The starting design is a 74-residue minibinder built mostly of strands, and it sits with its first two strands and its last one against the target's strands and a nearby helix. The target is a thioredoxin domain-containing protein from Siphonobacter.

Target sequence: MKAFEIVGPSQNLESVIRPVLLVFFGEAPAKALAGLVQKVKEEMERIRRGPVDVLGIESLYHPEVVRSFNVTIFPAFVLVEQGMERWRYEGMLNPEQLETALATPS
Starting design: ELILIAKVEDRVVILKPSAKFKEGLTIKIEKDEKYYYIYVYDKDGNLLKRYRISKSAGNVSIKDEDFYLYILKQ

Here is the predicted structure of the unmutated complex.
């Protein structure tokens, strides 16, 4: 086993603690869905009482990621927390119904 | 199904372990002026995998028998 050198403080476990909402965009431009995504983020943070990071994934640029997550309907929303997929929704998500949608097991 | 996500600088690191891994994996990320170093450990602290990724690379996708690694520039 090679010894490895710790190069600096960027070895940061804090980034593993926060939930991440992965948003998969299909053919529709991400700009067209930006308002929806922001509302989903805000409502999720309200319901969960905590911050949620959003990461957009463009299917045209990252088809292998899309396949790896088995996403077939766009847009798609995948919540990851503490190293686990906790929830997903494939399709146009209504932010006003998010609390009901989050009750669905992942 | 495990999904490990970490952020470093303007990059997001996504690691999808194969289904045989059920729990307990950790990503550690180190950097110098040229590279990101990504280390994957099990719950006992054993090193399972090490990646060295040039900072000059754009998006990166590496598939092996145990892990799918994606590094996305945001």
């Amino acid at each position: 086993m090679k010894a490895f050198e710790i190069v600096g403080p960027s070895q940061n476990l804090e980034s593993v603690i926060r939930p991440v909402l992965l948003v998969f965009f299909g053919e529709a431009p991400a700009k067209a869905l930006a308002g929806l995504v922001q509302k989903v983020k805000e409502e999720m943070e309200r319901i969960r009482r905590g911050p949620v990071d959003v990461l957009g994934i463009e299917s045209l640029y990252h088809p292998e990621v899309v396949r790896s997550f088995n996403v077939t309907i766009f847009p798609a929303f995948v919540l990851v927390e503490q190293g686990m997929e906790r929830w997903r929704y494939e399709g146009m998500l209504n932010p006003e119904q998010l609390e009901t949608a989050l009750a669905t097991p992942s | 199904e495990l999904i490990l996500i970490a952020k470093v600088e303007d990059r997001v690191v996504i690691l999808k372990p194969s289904a045989k891994f059920k729990e307990g994996l950790t990503i550690k990320i180190e950097k110098d002026e040229k590279y990101y170093y990504i280390y994957v450990y099990d719950k006992d602290g054993n090193l399972l995998k090490r990646y060295r990724i040039s900072k000059s690379a754009g998006n990166v996708s590496i598939k092996d028998e145990d892990f799918y690694l994606y590094i996305l520039k945001q």

In the binder, Ile3 and Ile5 on the first strand meet the target's Phe69, Val80 and Val20, and the backbone of Ile3 hydrogen-bonds with the backbone of Gly83. On the second strand, Val12 covers Leu55, Ile14 meets Phe69, and Lys16 hydrogen-bonds to the backbone of Ser68. Tyr70 and Leu72 on the last strand lie along the helix and loop around Glu64 and His62. Off to one side, Glu30 and Tyr41 touch the loop around Phe4.

Nothing here was measured in a laboratory: the structures are computed, and each effect is called from how a structure prediction model rates the interface.

## Trial 1: positions 2 and 39

Q: What does Leu2Phe + Tyr39His do? The binder's Leu2 rests on the target's Gly83 and Met84, while Tyr39 has no steady contact with the target.

A: Predicted affinity decreases, so the starting design remains the current lead. The mutant's placement is too uncertain to read new contacts. Phenylalanine's extra bulk may fit poorly beside Gly83 and Met84, though the histidine could share the blame.

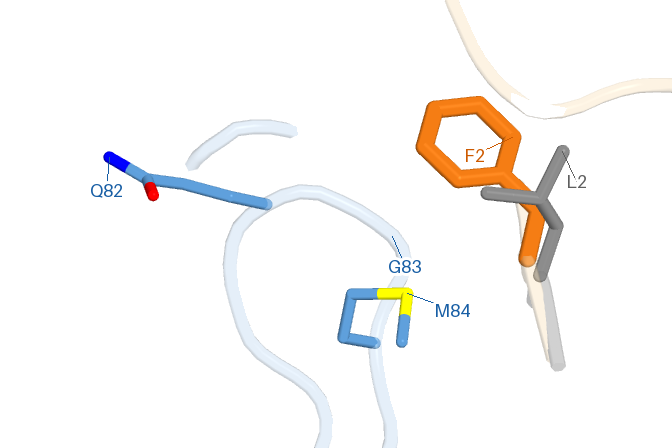
Close-up of Leu2Phe near the target's Gln82, Gly83 and Met84, with the old side chain in gray, the new one in orange and the target's residues in blue. Each close-up shows one of several predicted models, with close polar atoms joined by dashes; the text goes by what most predictions agree on, which may be fewer bonds.

## Trial 2: positions 2 and 30

Q: And Leu2Val + Glu30Met? Leu2 is the same contact with Gly83 and Met84; Glu30, on the third strand, lies against the target's Phe4, Ile6 and Val7.

A: This pair is predicted to weaken binding, and the current lead stands. No reliable new contacts can be described. Valine is smaller than leucine and may cover Gly83 and Met84 less well, but the part played by methionine can't be separated.

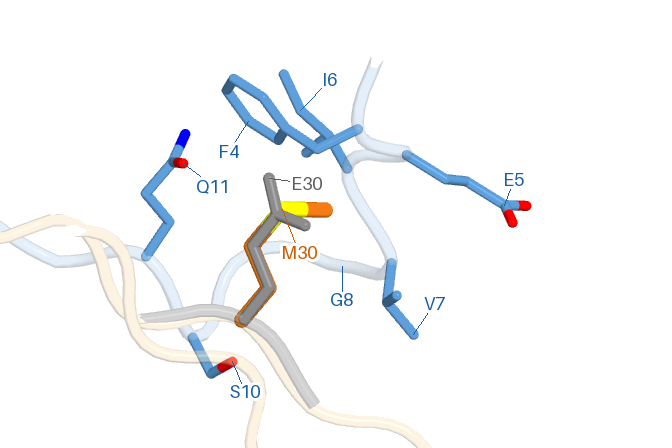
Close-up of Glu30Met, with the mutant laid onto the earlier design's pose, near the target's Phe4, Glu5, Ile6 and Val7.

## Trial 3: positions 1 and 30

Q: How does the interface respond to Glu1Gly + Glu30Asp? Glu1 only grazes Gly83, Met84 and Glu85, and Glu30 touches Phe4, Ile6 and Val7.

A: Predicted affinity is essentially unchanged, and the mutant is not carried forward. The binder takes up a different pose, in which Gly1 has no steady contact and Asp30 makes only slight contact with the target's Lys2 and Ala3. Aspartate keeps the negative charge on a shorter side chain, which may be why its contact is so thin.

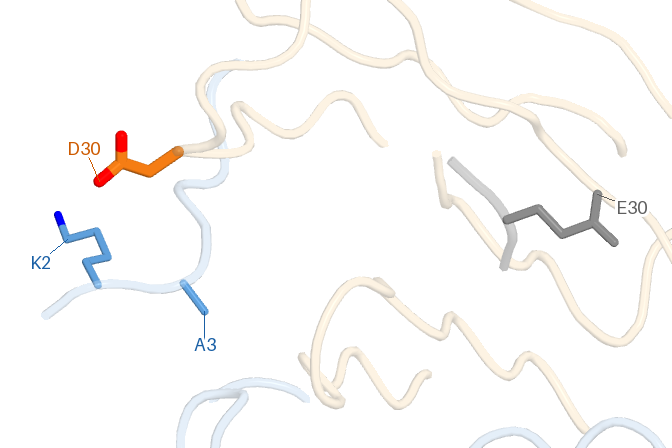
Close-up of Glu30Asp near the target's Lys2 and Ala3, with the old binder laid onto the new pose.

## Trial 4: positions 14 and 30

Q: What follows from Ile14Phe + Glu30Pro? Ile14 sits against the target's Phe69, and Glu30 against Phe4, Ile6 and Val7.

A: The mutant is predicted to weaken binding greatly, so the current lead is kept. Its contacts can't be read with confidence. Proline, which lacks the backbone hydrogen that strands use for pairing, probably disturbs the third strand; the larger ring at position 14 may also matter.

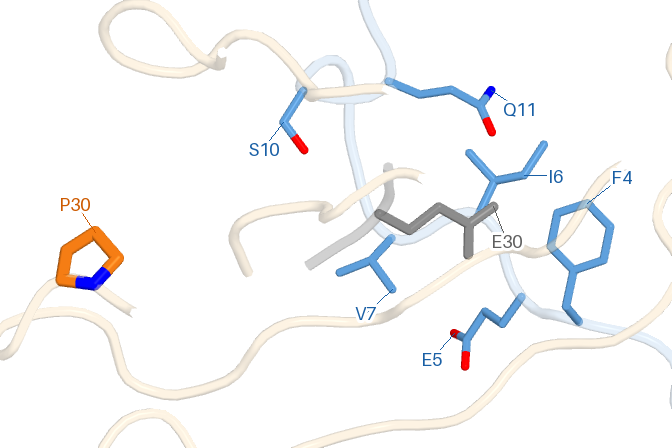
Close-up of Glu30Pro, with the mutant laid onto the earlier design's pose, near the target's Phe4, Glu5, Ile6 and Val7.

## Trial 5: positions 29 and 72

Q: Does Ile29His + Leu72Gln change the picture? Ile29 has no steady contact with the target, whereas Leu72 covers its His62.

A: Predicted affinity decreases, and the current lead is unchanged. The new contacts are unclear. Glutamine swaps a nonpolar surface for a polar one next to His62, a plausible cost, although the histidine substitution came with it.

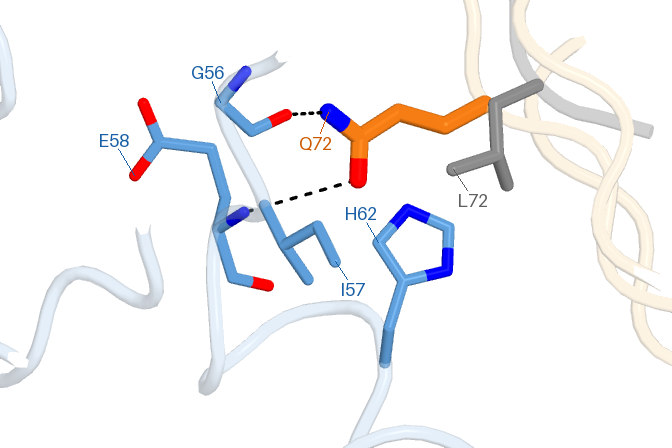
Close-up of Leu72Gln near the target's Gly56, Ile57, Glu58 and His62.

## Trial 6: positions 25 and 70

Q: What is the effect of Leu25Ala + Tyr70Phe? Leu25 doesn't steadily touch the target; Tyr70 lies over Glu64, Val65 and Ser68.

A: This mutant is predicted to strengthen binding, and it becomes the current lead. The pose shifts, yet Phe70 covers the same three target residues, and Ala25 still touches none. Phenylalanine keeps the aromatic ring and drops the polar hydroxyl, which may suit this contact, but the pair doesn't show which substitution helps.

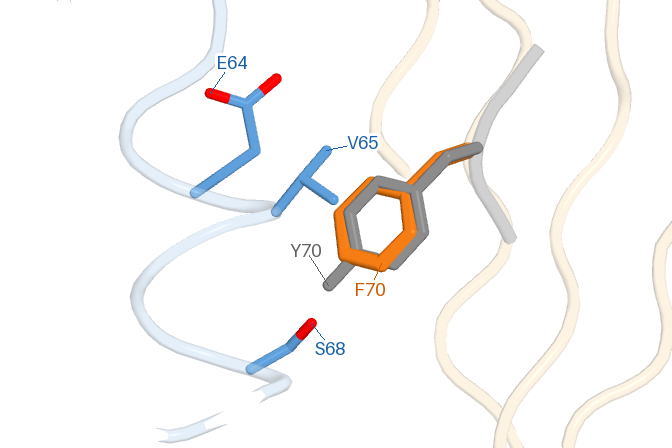
Close-up of Tyr70Phe near the target's Glu64, Val65 and Ser68.

## Trial 7: positions 9 and 30

Q: In this new lead, what does Glu9Gly + Glu30Gln do? Glu9 has no steady contact, and after the shift Glu30 touches only the target's Ile6.

A: Predicted affinity falls sharply, so the current lead stays. The mutant's pose is not dependable. Glutamine is close to glutamate in size but uncharged, so the lost charge could matter; glycine may equally loosen the loop at position 9.

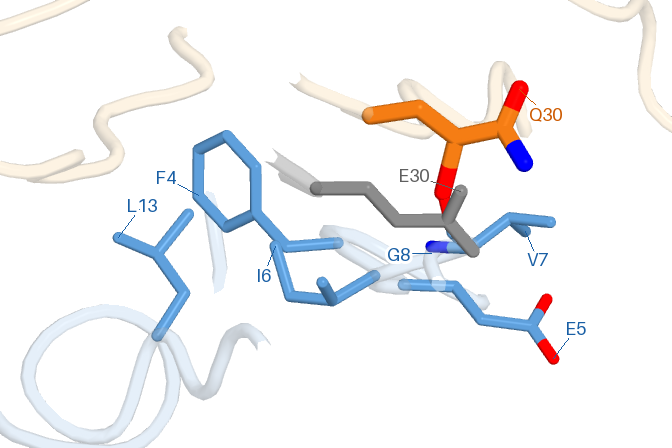
Close-up of Glu30Gln near the target's Phe4, Glu5, Ile6 and Val7.

## Trial 8: positions 14 and 30

Q: How does Ile14Leu + Glu30Asp fare? Ile14 meets Phe69, and Glu30 meets Ile6.

A: It is predicted to weaken binding by a wide margin and is not kept. No trustworthy contacts emerge. Both substitutions are mild, and the contacts don't explain so large a loss; leucine's different branching may fit less well against Phe69.

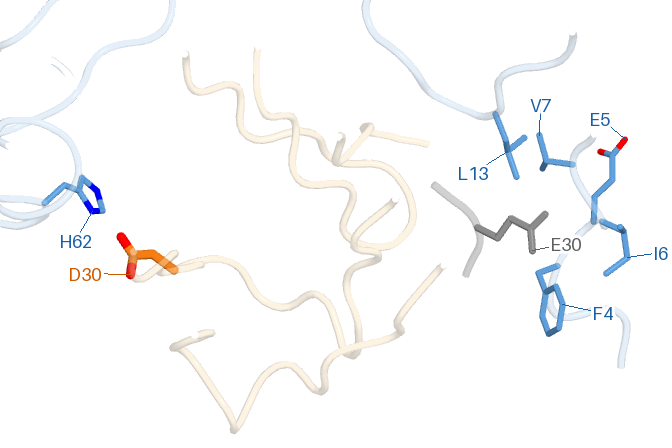
Close-up of Glu30Asp, with the mutant laid onto the earlier design's pose, near the target's Phe4, Glu5, Ile6 and Val7.

## Trial 9: positions 1 and 5

Q: What about Glu1Lys + Ile5Leu? Glu1 grazes Gly83, Met84 and Glu85, while Ile5 is set among the target's Val20, Leu22 and Val80.

A: Predicted affinity stays about level, and the current lead is retained. The pose shifts: Leu5 holds Val20 and Val80 but not Leu22, and Lys1 lies against Glu85. That puts lysine near an opposite charge but also close to the target's Arg88, a like charge, so any gain may be offset.

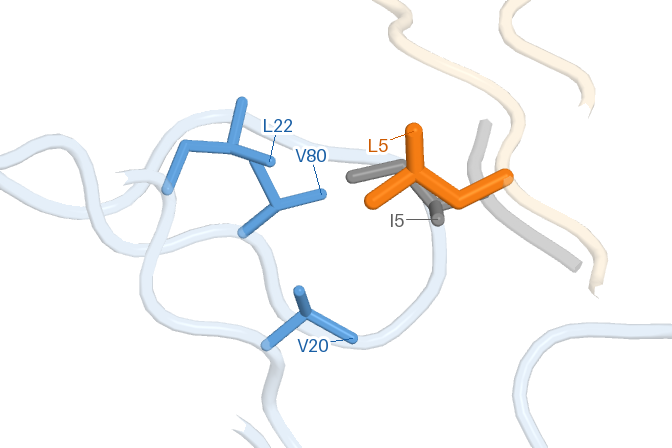
Close-up of Ile5Leu near the target's Val20, Leu22 and Val80.

## Trial 10: positions 33 and 61

Q: What does Glu33Leu + Ser61Val bring? Glu33 is in a loop without steady target contact, and Ser61 touches the target's Glu64.

A: A large drop in predicted affinity, which leaves the current lead in place. The mutant's contacts can't be made out. Valine puts a nonpolar side chain beside charged Glu64, a likely mismatch, though Glu33Leu may contribute.

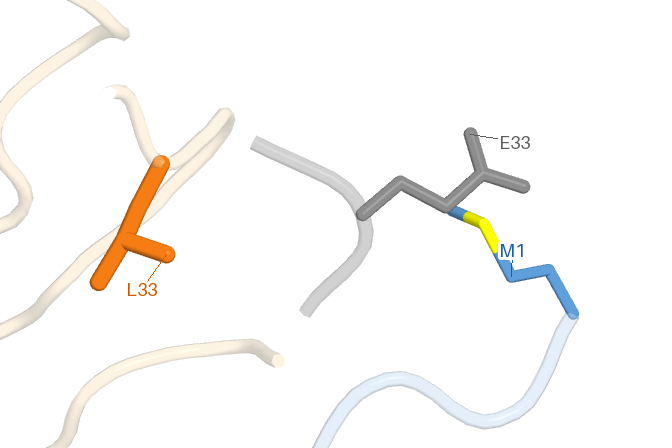
Close-up of Glu33Leu, with the mutant laid onto the earlier design's pose, near the target's Met1.

## Trial 11: positions 6 and 37

Q: Can the binder take Ala6His + Tyr37Ser? Ala6 lightly brushes the target's Ser15, and Tyr37 has no steady contact.

A: The pair is predicted to weaken binding severely, and the current lead holds. Where the new side chains settle is uncertain. Histidine is much larger than alanine and may crowd the first strand, but the loss of Tyr37 can't be ruled out as the cause.

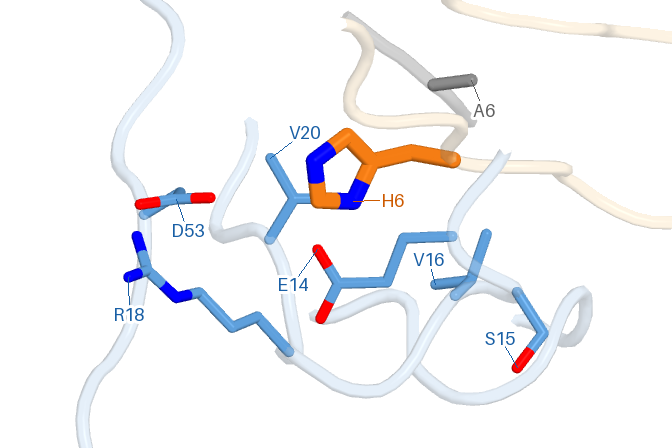
Close-up of Ala6His near the target's Glu14, Ser15, Val16 and Arg18.

## Trial 12: positions 3 and 14

Q: What happens with Ile3Leu + Ile14Arg? Ile3 touches Phe69, Val80 and Glu85 and keeps its backbone pairing with Gly83; Ile14 sits on Phe69.

A: Predicted affinity decreases strongly, and the mutant is dropped. Its interface can't be read reliably. Arginine brings a long, charged side chain to a nonpolar contact with Phe69, the likelier problem of the two.

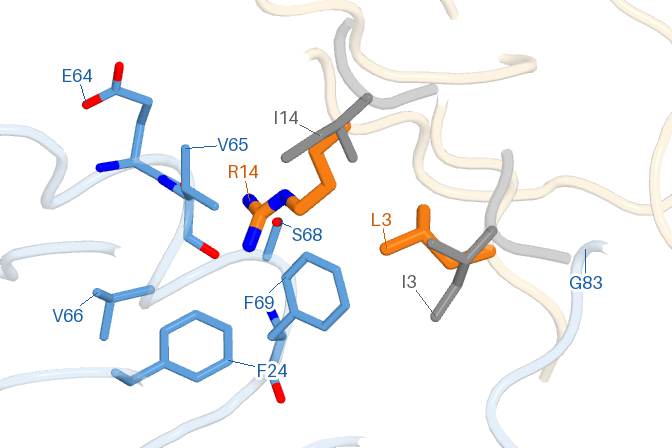
Close-up of Ile3Leu + Ile14Arg, with the mutant laid onto the earlier design's pose, near the target's Phe69, Gly83, Val65 and Ser68.

## Trial 13: positions 5 and 31

Q: And Ile5Thr + Lys31Glu? Ile5 fits among Val20, Leu22 and Val80, while Lys31 makes no steady contact.

A: Binding is predicted to weaken greatly, so the current lead remains. The new pose is unreliable. Threonine is smaller and more polar than isoleucine, a poor match for three nonpolar neighbors, though the charge reversal at position 31 came along with it.

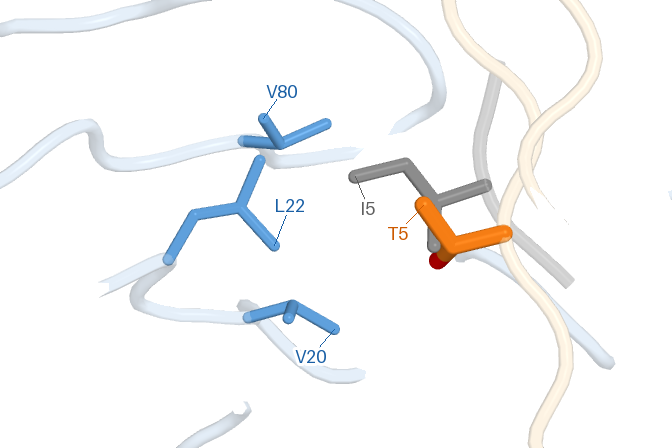
Close-up of Ile5Thr near the target's Val20, Leu22 and Val80.

## Trial 14: positions 32 and 33

Q: Does Asp32Ile + Glu33Leu matter, given that neither loop residue steadily touches the target?

A: It does: predicted affinity falls by a large amount, and the current lead is kept. Contacts at the interface don't explain this. Replacing two charged loop residues with nonpolar ones may upset the binder's own loop.

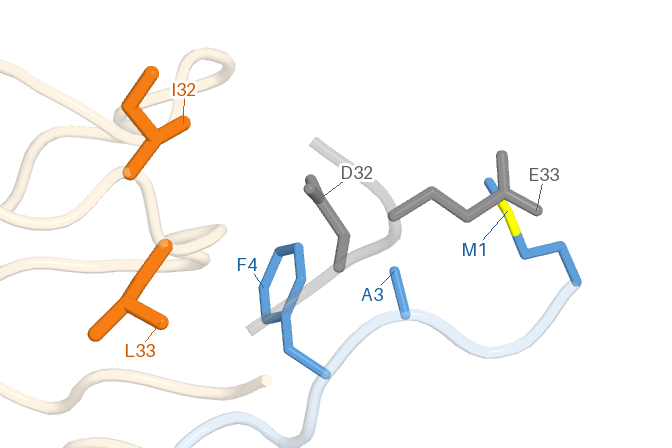
Close-up of Asp32Ile + Glu33Leu, with the mutant laid onto the earlier design's pose, near the target's Met1, Ala3 and Phe4.

## Trial 15: positions 1 and 30

Q: What is the result of Glu1Ser + Glu30Arg? Glu1 has slight contact with Gly83, Met84 and Glu85; Glu30 touches Ile6.

A: The mutant is predicted to weaken binding markedly, and nothing is carried forward. Its contacts remain undefined. Arginine is larger and reverses the charge at position 30, which may be what this edge tolerates poorly.

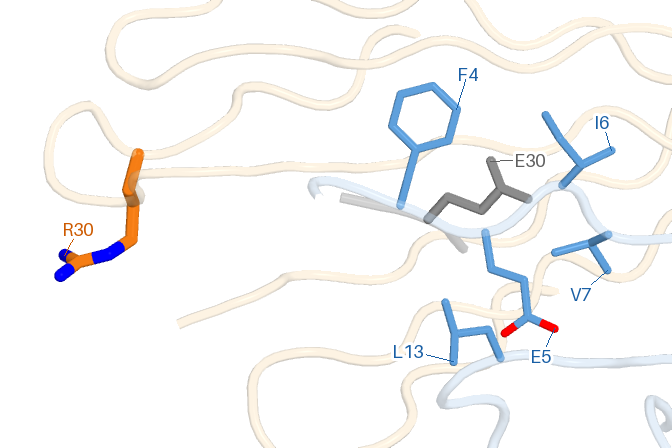
Close-up of Glu30Arg, with the mutant laid onto the earlier design's pose, near the target's Phe4, Glu5, Ile6 and Val7.

## Trial 16: positions 3 and 70

Q: How does Ile3Ser + Phe70Val behave? Ile3 contacts Phe69, Val80 and Glu85, and Phe70 covers Glu64, Val65 and Ser68.

A: There is a steep loss of predicted affinity, and the current lead stands. No clear pose replaces the old one. Both substitutions shrink a nonpolar contact, and serine adds polarity, so lost nonpolar cover is a reasonable inference.

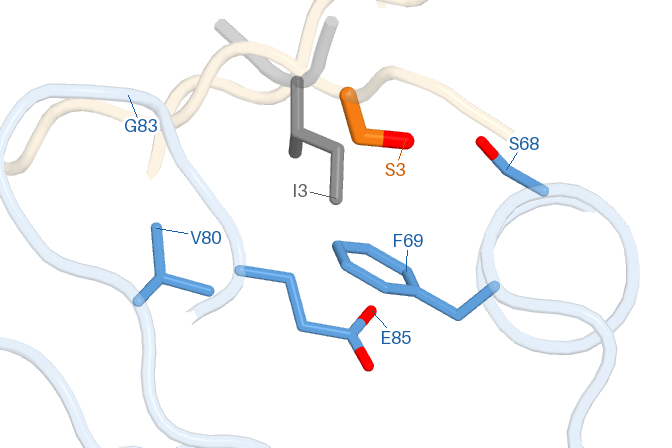
Close-up of Ile3Ser near the target's Ser68, Phe69, Val80 and Gly83.

## Trial 17: positions 3 and 70

Q: What if the same two positions become larger, with Ile3Phe + Phe70Tyr? The old contacts are those of the previous trial.

A: Predicted affinity again drops heavily, and the mutant is set aside. The new arrangement is uncertain. Phenylalanine may be too bulky where Ile3 fits, while tyrosine restores the hydroxyl at position 70; their shares can't be separated.

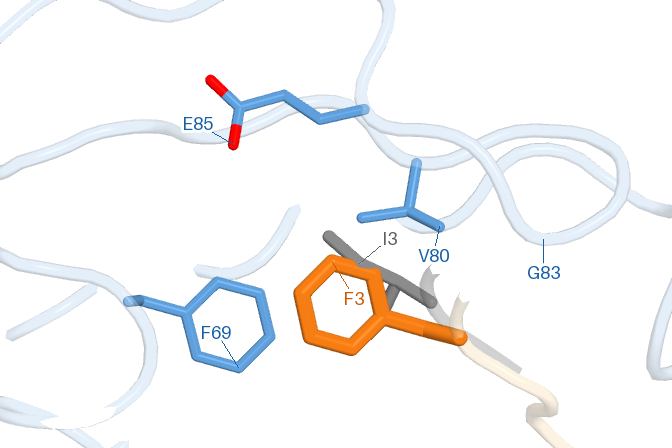
Close-up of Ile3Phe near the target's Phe69, Val80, Gly83 and Glu85.

## Trial 18: positions 4 and 29

Q: What does Leu4Lys + Ile29Thr do, when Leu4 just grazes Gly83 and Ile29 has no steady contact?

A: It is predicted to weaken binding substantially, leaving the current lead as it was. The old contacts are too slight to account for this. Both substitutions add polarity to strands, which may disturb the binder's own packing.

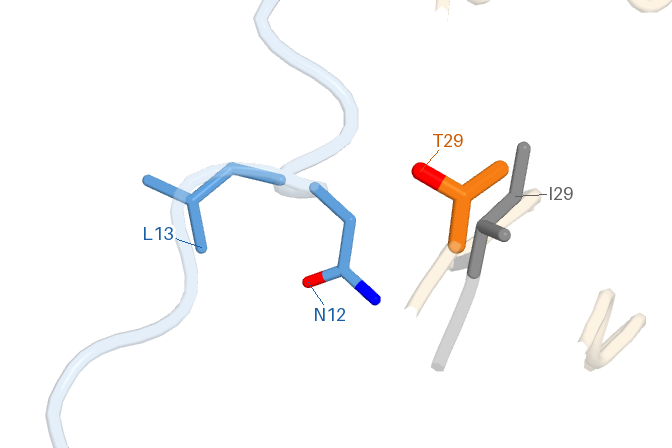
Close-up of Ile29Thr near the target's Asn12 and Leu13.

## Trial 19: positions 59 and 68

Q: What comes of Asn59Ser + Tyr68Glu? Asn59 lightly touches the target's His62, and Tyr68 has no steady contact.

A: The mutant is predicted to strengthen binding by a large margin and becomes the current lead. The pose shifts; Ser59 still only skims His62, while the binder's Glu68 now hydrogen-bonds to the target's Ser68. That new polar contact is a likely contributor, though the two substitutions weren't tried apart.

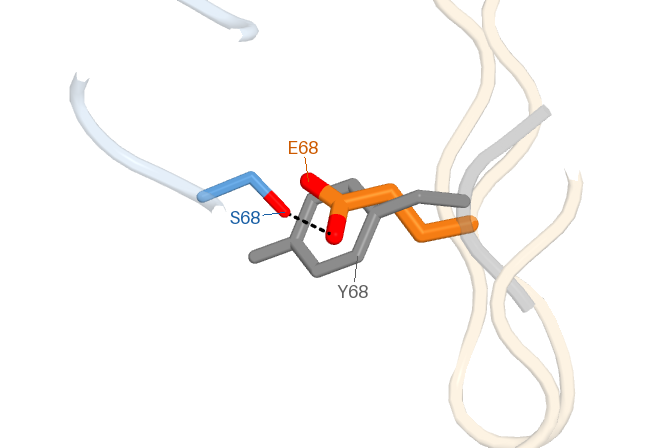
Close-up of Tyr68Glu near the target's Ser68.

## The final design

The last mutant is the overall best, predicted to bind far better than the starting design. It carries Leu25Ala, Asn59Ser, Tyr68Glu and Tyr70Phe.

Final design: ELILIAKVEDRVVILKPSAKFKEGATIKIEKDEKYYYIYVYDKDGNLLKRYRISKSAGSVSIKDEDFELFILKQ

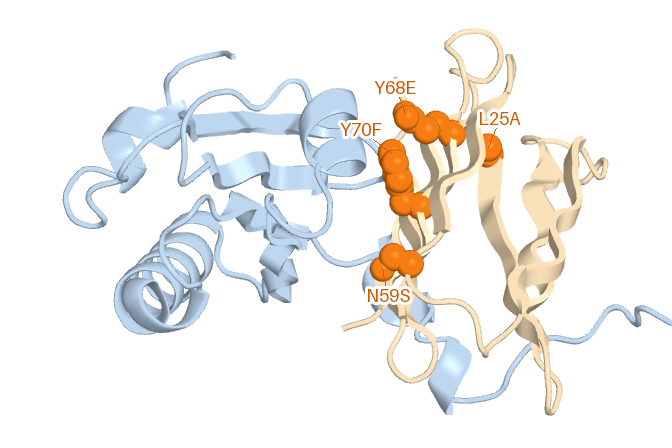
The whole final complex, with the target in pale blue, the binder in pale orange and the side chains that differ from the start as orange spheres.

## What this target wants

Q: What do the predictions favor in a binder for this target?

A: They favor nonpolar side chains facing Phe69, Val20, Leu22 and Val80. Isoleucine at binder positions 3 and 14 is the safest choice, since every replacement tried there came with a large predicted loss, always alongside a second substitution. Position 5 seems to accept leucine but not, as far as one pair shows, threonine.

Over Glu64, Val65 and Ser68, phenylalanine at position 70 looks best, with valine and tyrosine both appearing in much weaker pairs. Leucine at position 72 suits His62 better than glutamine, on the evidence of one pair. Around the target's Ser68, polar partners are expected to help: Glu68 and Lys16 both hydrogen-bond to it in the final model, although Lys16 was never varied.

Glu30 is best left alone. Aspartate was neutral in one pair and costly in another, and methionine, proline, glutamine and arginine all appeared in weaker mutants. Also best avoided are polar or charged side chains in the nonpolar patch, extra bulk at positions 3 and 6, and nonpolar replacements for the charged loop residues Asp32 and Glu33, which seem to matter without touching the target.